# Fitting a helical minibinder to a DUF4397 domain

A β-sheet face that mixes aromatic, aliphatic and charged side chains poses an awkward chemical problem. A binder has to cover the greasy parts while leaving the polar groups with either water or a hydrogen-bonding partner. Here that face belonged to a DUF4397 domain-containing protein from Bacteroidota, and the binder was a 71-residue helical miniprotein. None of these binders was made or tested, and all structures and binding effects are computed predictions.

Target sequence: MININVGIYGGKAPIPVKVHIDNLDNNNDLYFSRTSSFNETYTLPAGRYSILVAGMNPEDGYTNISVSGNFREEPLPEASFTRKTPSYAVFFYIEV

Starting binder: MRRRRKRREEKEFILNKMRKLEEEYLAPFHQISKEWRRELEELMKNASLEDMEEIFEDFKKFVKVIVEKAR

Co-folded model of the target and the binder:
């Protein structure tokens, strides 16, 4: 199981936060969006995954993005990002 | 006017570099590159040049991870 936590601060995000969880070896992919902060758990079969979290901050706001869970190795390049730019995209590689 | 054209050209250059990295290193993985790429490109096209540059730097770090781990 893995957890994705997205905290949006400073107002309403102008667009929904987009999340892609893609299996690097097959078609077992998830795509969804959320209009506000979320903290959700996903059950993923064993494998290698990429995670893209992308969106836009509220004016003068920021977003915290983190992944946690039962990983074979720590998420790369990092397990957590903070982004204060108006537009952002952060990338994780994970092994479950 | 001239600066506006230059900024548009710089954004297109970054998008083309991103596409080349995606095609070379990410596309061998199933389906991930098509939907993922469309989403990322749409975001970057609507972003400032400065935001695109930061997203592209983050993207390059991720590509390095993939190259090391996917071998």
């Amino acid at each position: 199981m893995i957890n994705i936590n997205v905290g949006i601060y400073g107002g309403k995000a102008p667009i929904p936060v987009k999340v892609h969880i893609d299996n690097l070896d097959n078609n077992n992919d998830l795509y969804f969006s959320r209009t506000s902060s979320f903290n959700e758990t996903y059950t993923l079969p064993a494998g290698r995954y990429s995670i893209l979290v992308a969106g836009m901050n509220p004016e003068d706001g920021y977003t915290n993005i983190s992944v946690s869970g039962n990983f074979r190795e720590e998420p790369l390049p990092e397990a957590s990002f903070t982004r204060k730019t108006p537009s952002y995209a952060v990338f994780f590689y994970i092994e479950v | 006017m001239r600066r506006r054209r230059k900024r548009r050209e710089e954004k297109e250059f970054i998008l083309n570099k991103m596409r080349k990295l995606e095609e070379e290193y990410l596309a061998p993985f199933h389906q991930i590159s098509k939907e993922w790429r469309r989403e990322l490109e749409e975001l970057m096209k609507n972003a400032s040049l400065e935001d695109m540059e930061e997203i592209f730097e983050d993207f390059k770090k991720f590509v390095k991870v993939i190259v090391e781990k996917a071998r």

Each trial mutated the best design so far, called the incumbent, and was compared with it. Mutations are always in the binder, and the residues they contact are the target's.

## Trial 1: D51->S + E54->Q

On helix 3, D51 hydrogen-bonded to the backbone of target S87, while E54 only grazed T85. The pair was predicted to improve binding and became the incumbent. S51 kept the hydrogen bond, Q54 packed against R83 and T85, and binder E50 also reached T85. Neutral polar groups may be cheaper to shield from water than carboxylates, though neither mutation was tried alone.

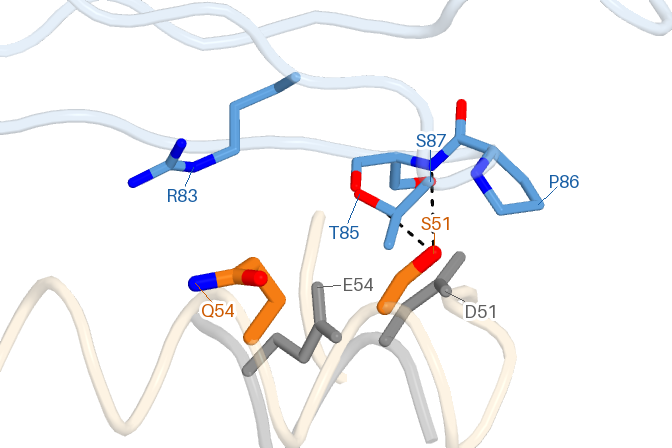
D51->S + E54->Q near target R83, T85, P86 and S87, with old side chains gray, new ones orange and target residues blue. Only one of the repeated predictions is pictured each time, with dashes for its possible hydrogen bonds; a bond that most other predictions lack is treated as absent in the text.

## Trial 2: S51->A + F59->M

S51 supplied the hydrogen bond to target S87, and F59, also on helix 3, lay against F91. Predicted binding was reduced. A51 still touched S87 but lacked the bonding hydroxyl, and M59 met F91 without an aromatic ring. Either loss could have been responsible.

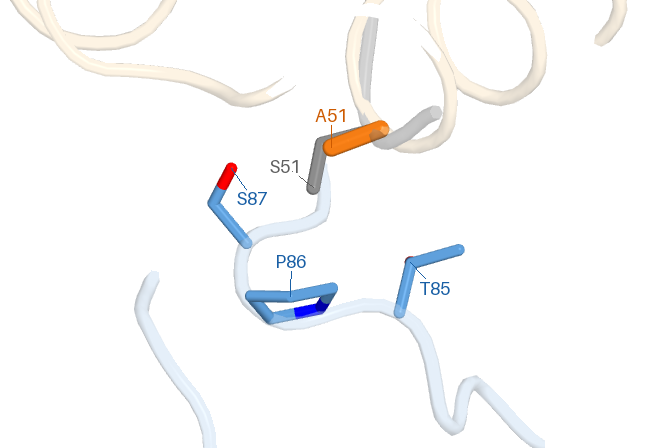
S51->A beside target T85, P86 and S87.

## Trial 3: S51->N + K61->T

The S87 partner was changed again, along with K61, which rested on target P77 from helix 3. These mutations were predicted to be harmless, and the incumbent stayed. N51 preserved the backbone hydrogen bond and T61 still reached P77. Position 51 apparently accepted more than one small polar side chain.

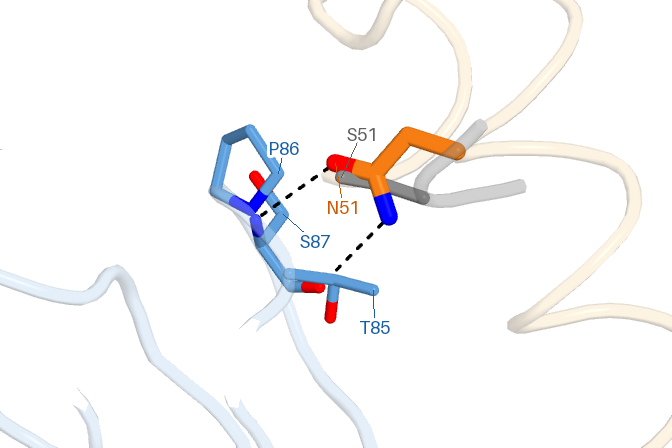
S51->N with target T85, P86 and S87.

## Trial 4: S51->I + Q54->N + V65->Y

S51 bonded to target S87, Q54 covered R83 and T85, and V65, further along helix 3, sat among L76, P77 and Y93. The combination was predicted to impair binding severely. I51 packed on T85, P86 and S87 without the hydrogen bond, N54 made no lasting contact, and Y65 lost Y93. Binder W36 and L40 also left F91, suggesting that the poor fit spread to helix 2.

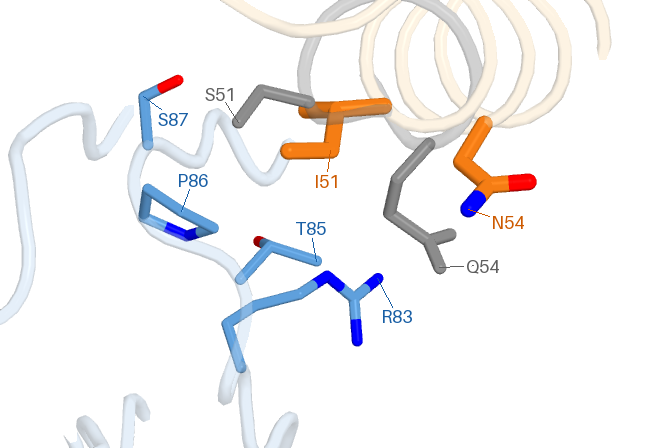
S51->I + Q54->N near target R83, T85, P86 and S87.

## Trial 5: Q31->A + E35->A + W36->M

Loop residue Q31 brushed target N23 and L24. On helix 2, E35 skimmed H20 and W36 lay over D22, L52 and F91. Predicted binding was improved, making this the new incumbent.

The backbone of A31 now hydrogen-bonded to target S50, while A35 remained peripheral. M36 gave up F91 but packed on H20, D22, S50 and L52, and binder E39 switched its hydrogen bond from target Y31 to H20. Smaller or more flexible side chains may have let this segment settle against the sheet, but the credit belongs to the set.

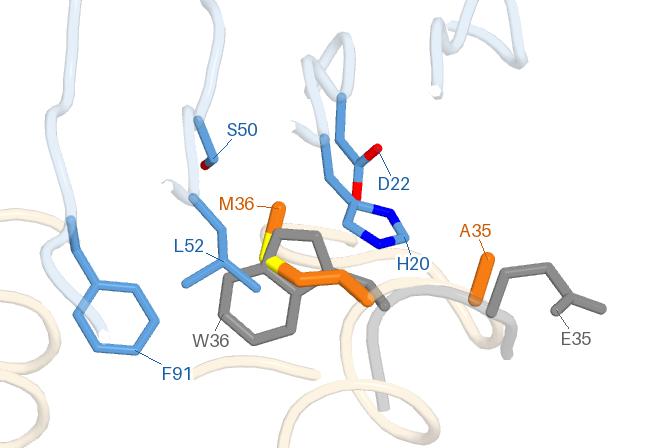
W36->M + E35->A with target H20, D22, S50, L52 and F91.

## Trial 6: L40->D + V65->I

L40 on helix 2 covered target L52 and F91, and V65 touched L76, P77 and Y93. This pair was predicted to be very harmful. I65 kept the same neighbors, but D40 had no stable partner. The binder shifted, losing the hydrogen bonds from its A31 and S33 and bringing helix 1 onto the target. Placing a charge against a hydrophobic patch was the likelier cause.

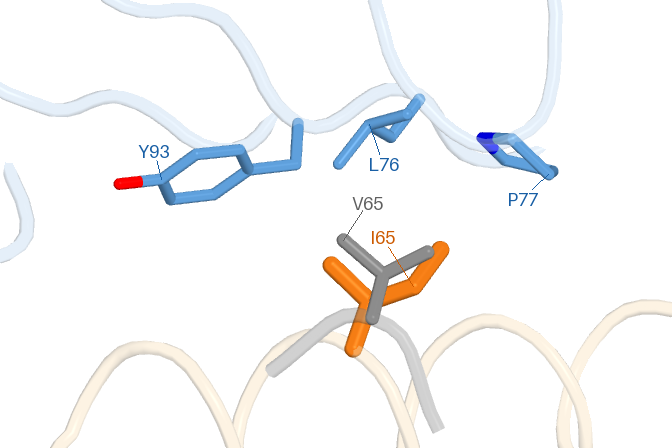
V65->I among target L76, P77 and Y93.

## Trial 7: S48->A + F62->V

Loop residue S48 hardly reached target P86, whereas F62 on helix 3 spanned S50, F91, F92 and Y93. Predicted binding fell sharply. A48 stayed marginal, V62 retained only F91, and binder A31 lost its hydrogen bond. Valine was probably too small to fill the space the ring had occupied.

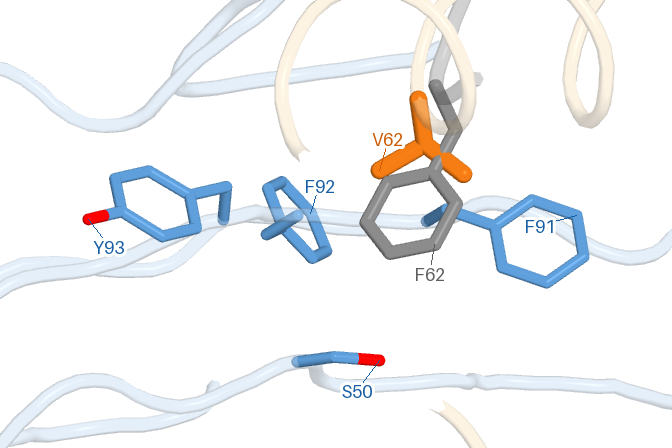
F62->V against target S50, F91, F92 and Y93.

## Trial 8: E39->D + L43->I + K61->R

On helix 2, E39 formed a salt bridge with target K18, hydrogen-bonded to H20 and touched L52, while L43 rested on S87. K61 contacted P77. Predicted binding was essentially unchanged, so nothing was carried forward. D39 kept both polar interactions and added a hydrogen bond to target Y31, and I43 moved to G55. R61 gained a salt bridge with E78 but approached the positive R83, effects that may have cancelled.

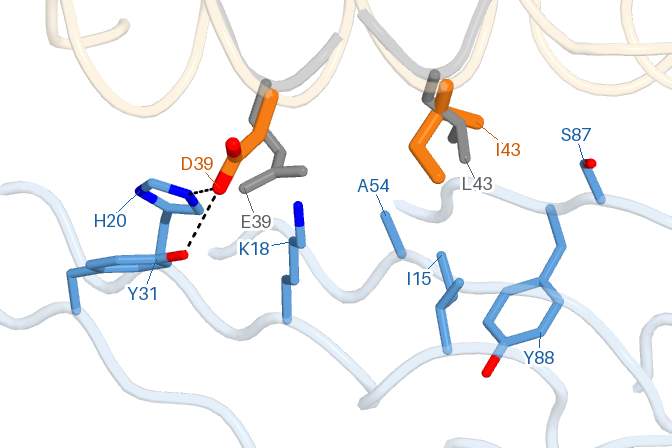
E39->D + L43->I with target I15, K18, H20, Y31, A54, S87 and Y88.

## Trial 9: A31->I + K61->N

A31 made the backbone hydrogen bond to target S50, and K61 leaned on P77. The mutations were predicted to impair binding. I31 lost that bond and only grazed D22, L24 and S50, while N61 kept P77. Since position 61 had tolerated threonine and arginine, added bulk in the loop was the stronger suspect.

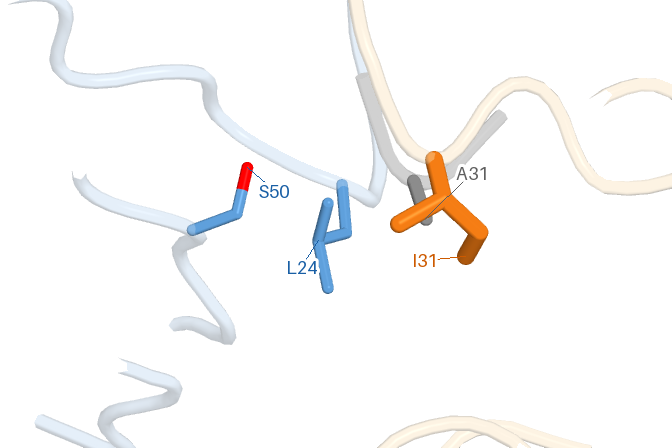
A31->I beside target L24 and S50.

## Trial 10: A47->I + K69->Y

Loop residue A47 lay at the fringe of target S87, and K69, late in helix 3, packed on L76 and Y93. The pair was predicted to be harmless but was not adopted. I47 remained at the fringe and Y69 covered the same residues as lysine. That contact seemed to depend on nonpolar surface more than charge.

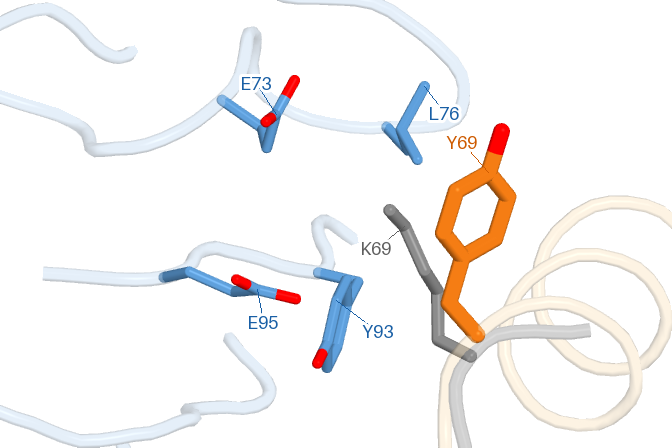
K69->Y near target E73, L76, Y93 and E95.

## Trial 11: A31->Q + E39->G + A70->K

A31 bonded to target S50, E39 engaged K18, H20 and L52, and A70, just past helix 3, brushed R48. Predicted binding was greatly reduced. Q31 traded S50 for a hydrogen bond to the L24 backbone, and neither G39 nor K70 held a contact. Binder F62 and I66 also came off Y93. Removing the carboxylate probably mattered, and glycine may have loosened helix 2 as well.

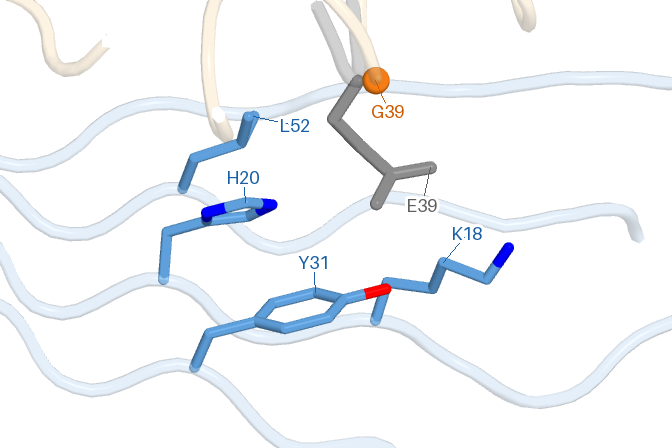
E39->G with target K18, H20, Y31 and L52.

## Trial 12: F29->L + K61->R + V65->P

F29 on helix 1 just reached target L24, K61 touched P77, and V65 contacted L76, P77 and Y93. This set was predicted to be harmful. L29 lost contact, R61 again paired with E78 close to R83, and P65 kept only L76. Proline lacks the backbone NH that a helix needs, making it the most plausible culprit.

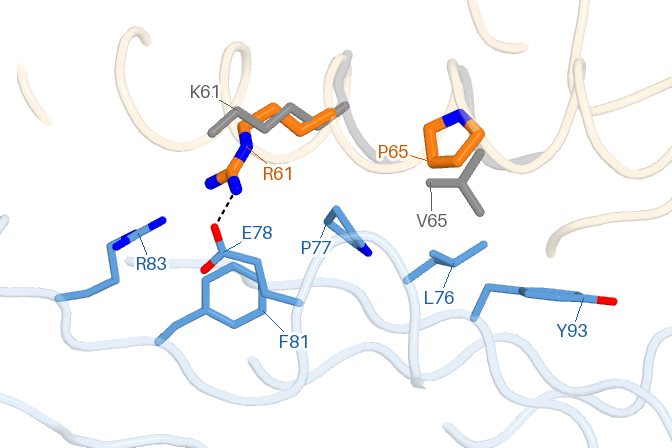
K61->R + V65->P near target L76, P77, E78, F81, R83 and Y93.

## Trial 13: H30->N + L43->I

Loop residue H30 sat loosely by target N23 and L24, and L43 packed on S87. Predicted binding hardly moved, and the incumbent remained. N30 was equally loose, while I43 shifted to A54 and G55. Neither position appeared to demand an exact shape.

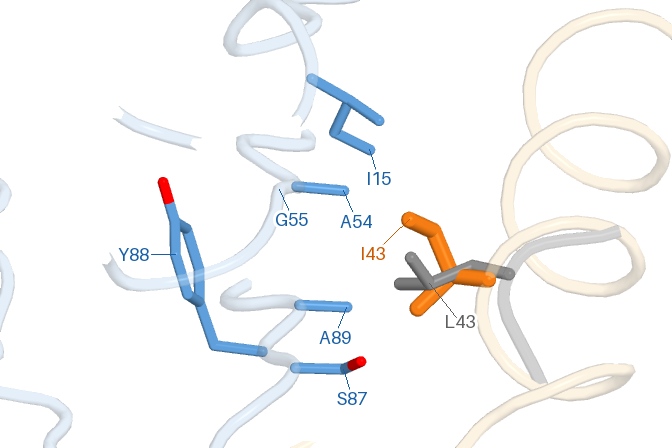
L43->I with target I15, A54, G55, S87, Y88 and A89.

## Trial 14: E39->D + L43->M + I55->K

E39 held target K18 and H20, L43 touched S87, and I55 on helix 3 ran along S87, Y88 and A89. The trio was predicted to be harmless, though no advance on the incumbent. D39 preserved the salt bridge and hydrogen bond, and M43 found A54. K55 kept isoleucine's neighbors and hydrogen-bonded to S87, its hydrocarbon stem presumably supplying the packing.

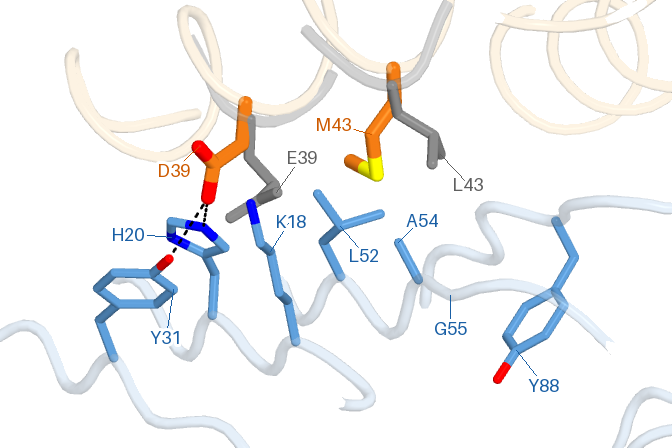
E39->D + L43->M near target K18, H20, Y31, L52, A54, G55 and Y88.

## Trial 15: A35->V + F59->I

A35 made only slight contact with target H20, and F59 packed on F91. Predicted binding was reduced. V35 pressed on H20 and I59 still met F91, but binder E39 lost its hydrogen bond to H20 and M36 left S50. Both replacements of F59 had now accompanied a decline, hinting that its ring mattered, although crowding by V35 was also possible.

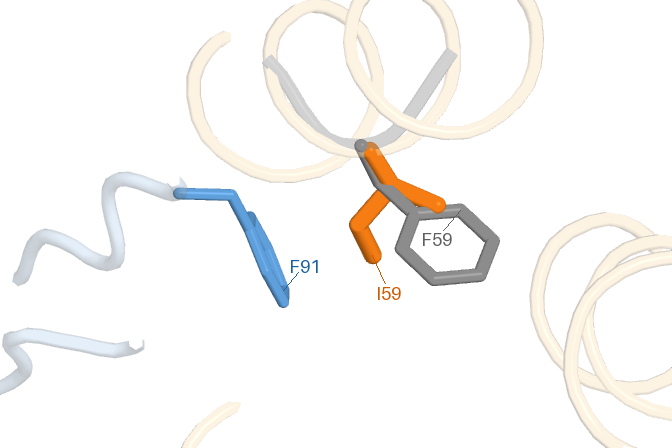
F59->I against target F91.

## Trial 16: A47->L + I66->M

A47 bordered target S87, and I66 on helix 3 lay against Y93. These mutations were predicted to impair binding strongly. L47 packed on S87, and M66 kept Y93 while reaching L24. Elsewhere, binder M36 lost S50, E39 lost its H20 hydrogen bond and L43 left S87. The contacts did not clearly explain so large a drop.

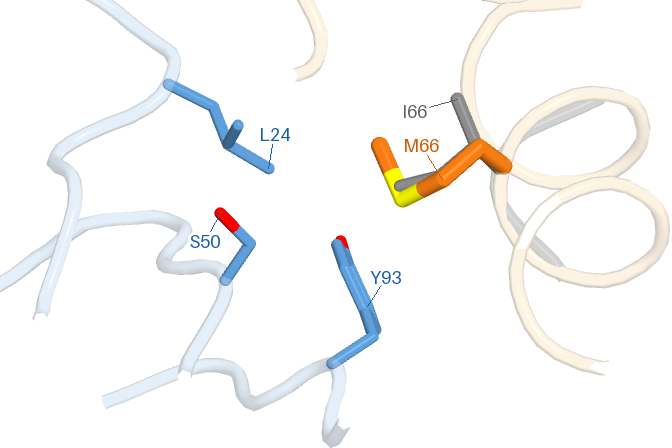
I66->M with target L24, S50 and Y93.

## Trial 17: A31->V + Q54->E

A31 bonded to target S50, and Q54 packed on R83 and T85. The pair was predicted to be harmful. Yet V31 kept the bond and touched L24, and E54 gained a salt bridge to R83 and a hydrogen bond to T85. Meanwhile, binder M36 lost S50 and E39 lost its H20 hydrogen bond. A larger residue 31 may have disturbed that region, or the charge at 54 may have cost more in desolvation than it repaid.

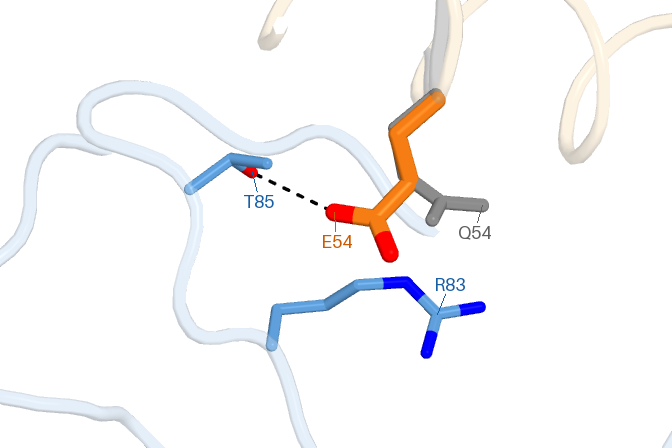
Q54->E beside target R83 and T85.

## Trial 18: F29->Y + K69->E

F29 grazed target L24, and K69 lay on L76 and Y93. Predicted binding was about the same, leaving the incumbent in place. Y29 stayed peripheral, and E69 kept the packing despite approaching the negative E73 and E95. Charge again seemed unimportant here, perhaps because the side-chain tip could remain in water.

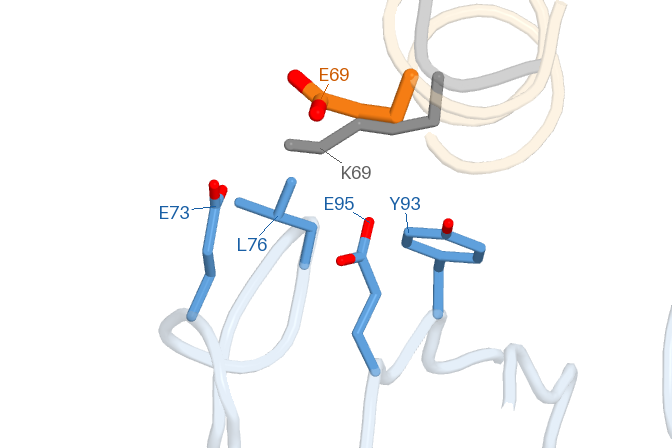
K69->E near target E73, L76, Y93 and E95.

## The resulting design

The best design was the one from trial 5, carrying Q31->A + E35->A + W36->M + D51->S + E54->Q. It was predicted to bind far better than the starting binder, with a confidently modelled interface.

Final binder: MRRRRKRREEKEFILNKMRKLEEEYLAPFHAISKAMRRELEELMKNASLESMEQIFEDFKKFVKVIVEKAR

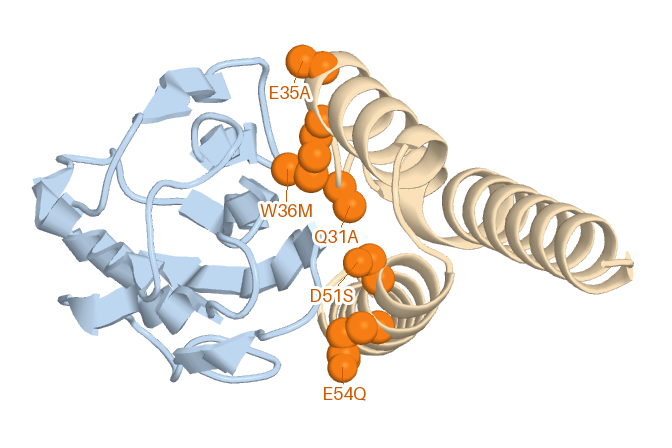
The final complex, with the target pale blue, the binder pale orange and side chains that differ from the start as orange spheres.

## What this target wants

Because mutations came in groups, these preferences are inferences. The predictions favored a hydrophobic center, with binder L40 on target L52 and F91, F59 on F91, and a large aromatic at 62 reaching S50 and F91 through Y93. V65 and I66 extended that cover over Y93, and flexible M36 fitted between H20, D22, S50 and L52.

Around the center, they favored an acid at binder position 39 for target K18 and H20, a small hydrogen-bonding side chain at 51 for the S87 backbone, and glutamine at 54 beside R83 and T85. Alanine suited position 31, in a loop that hydrogen-bonded to target S50 and, through binder S33, to D22. Binder D58 kept a salt bridge to R83 but was never varied. Positions 43, 55, 61 and 69 tolerated substitution.

The predictions argued against a charge at 40, shrinking 62, glycine at 39, bulk at 31, nonpolar residues at 51 and proline within helix 3. Extra contacts were no guarantee of better predicted binding, especially when established ones were lost elsewhere.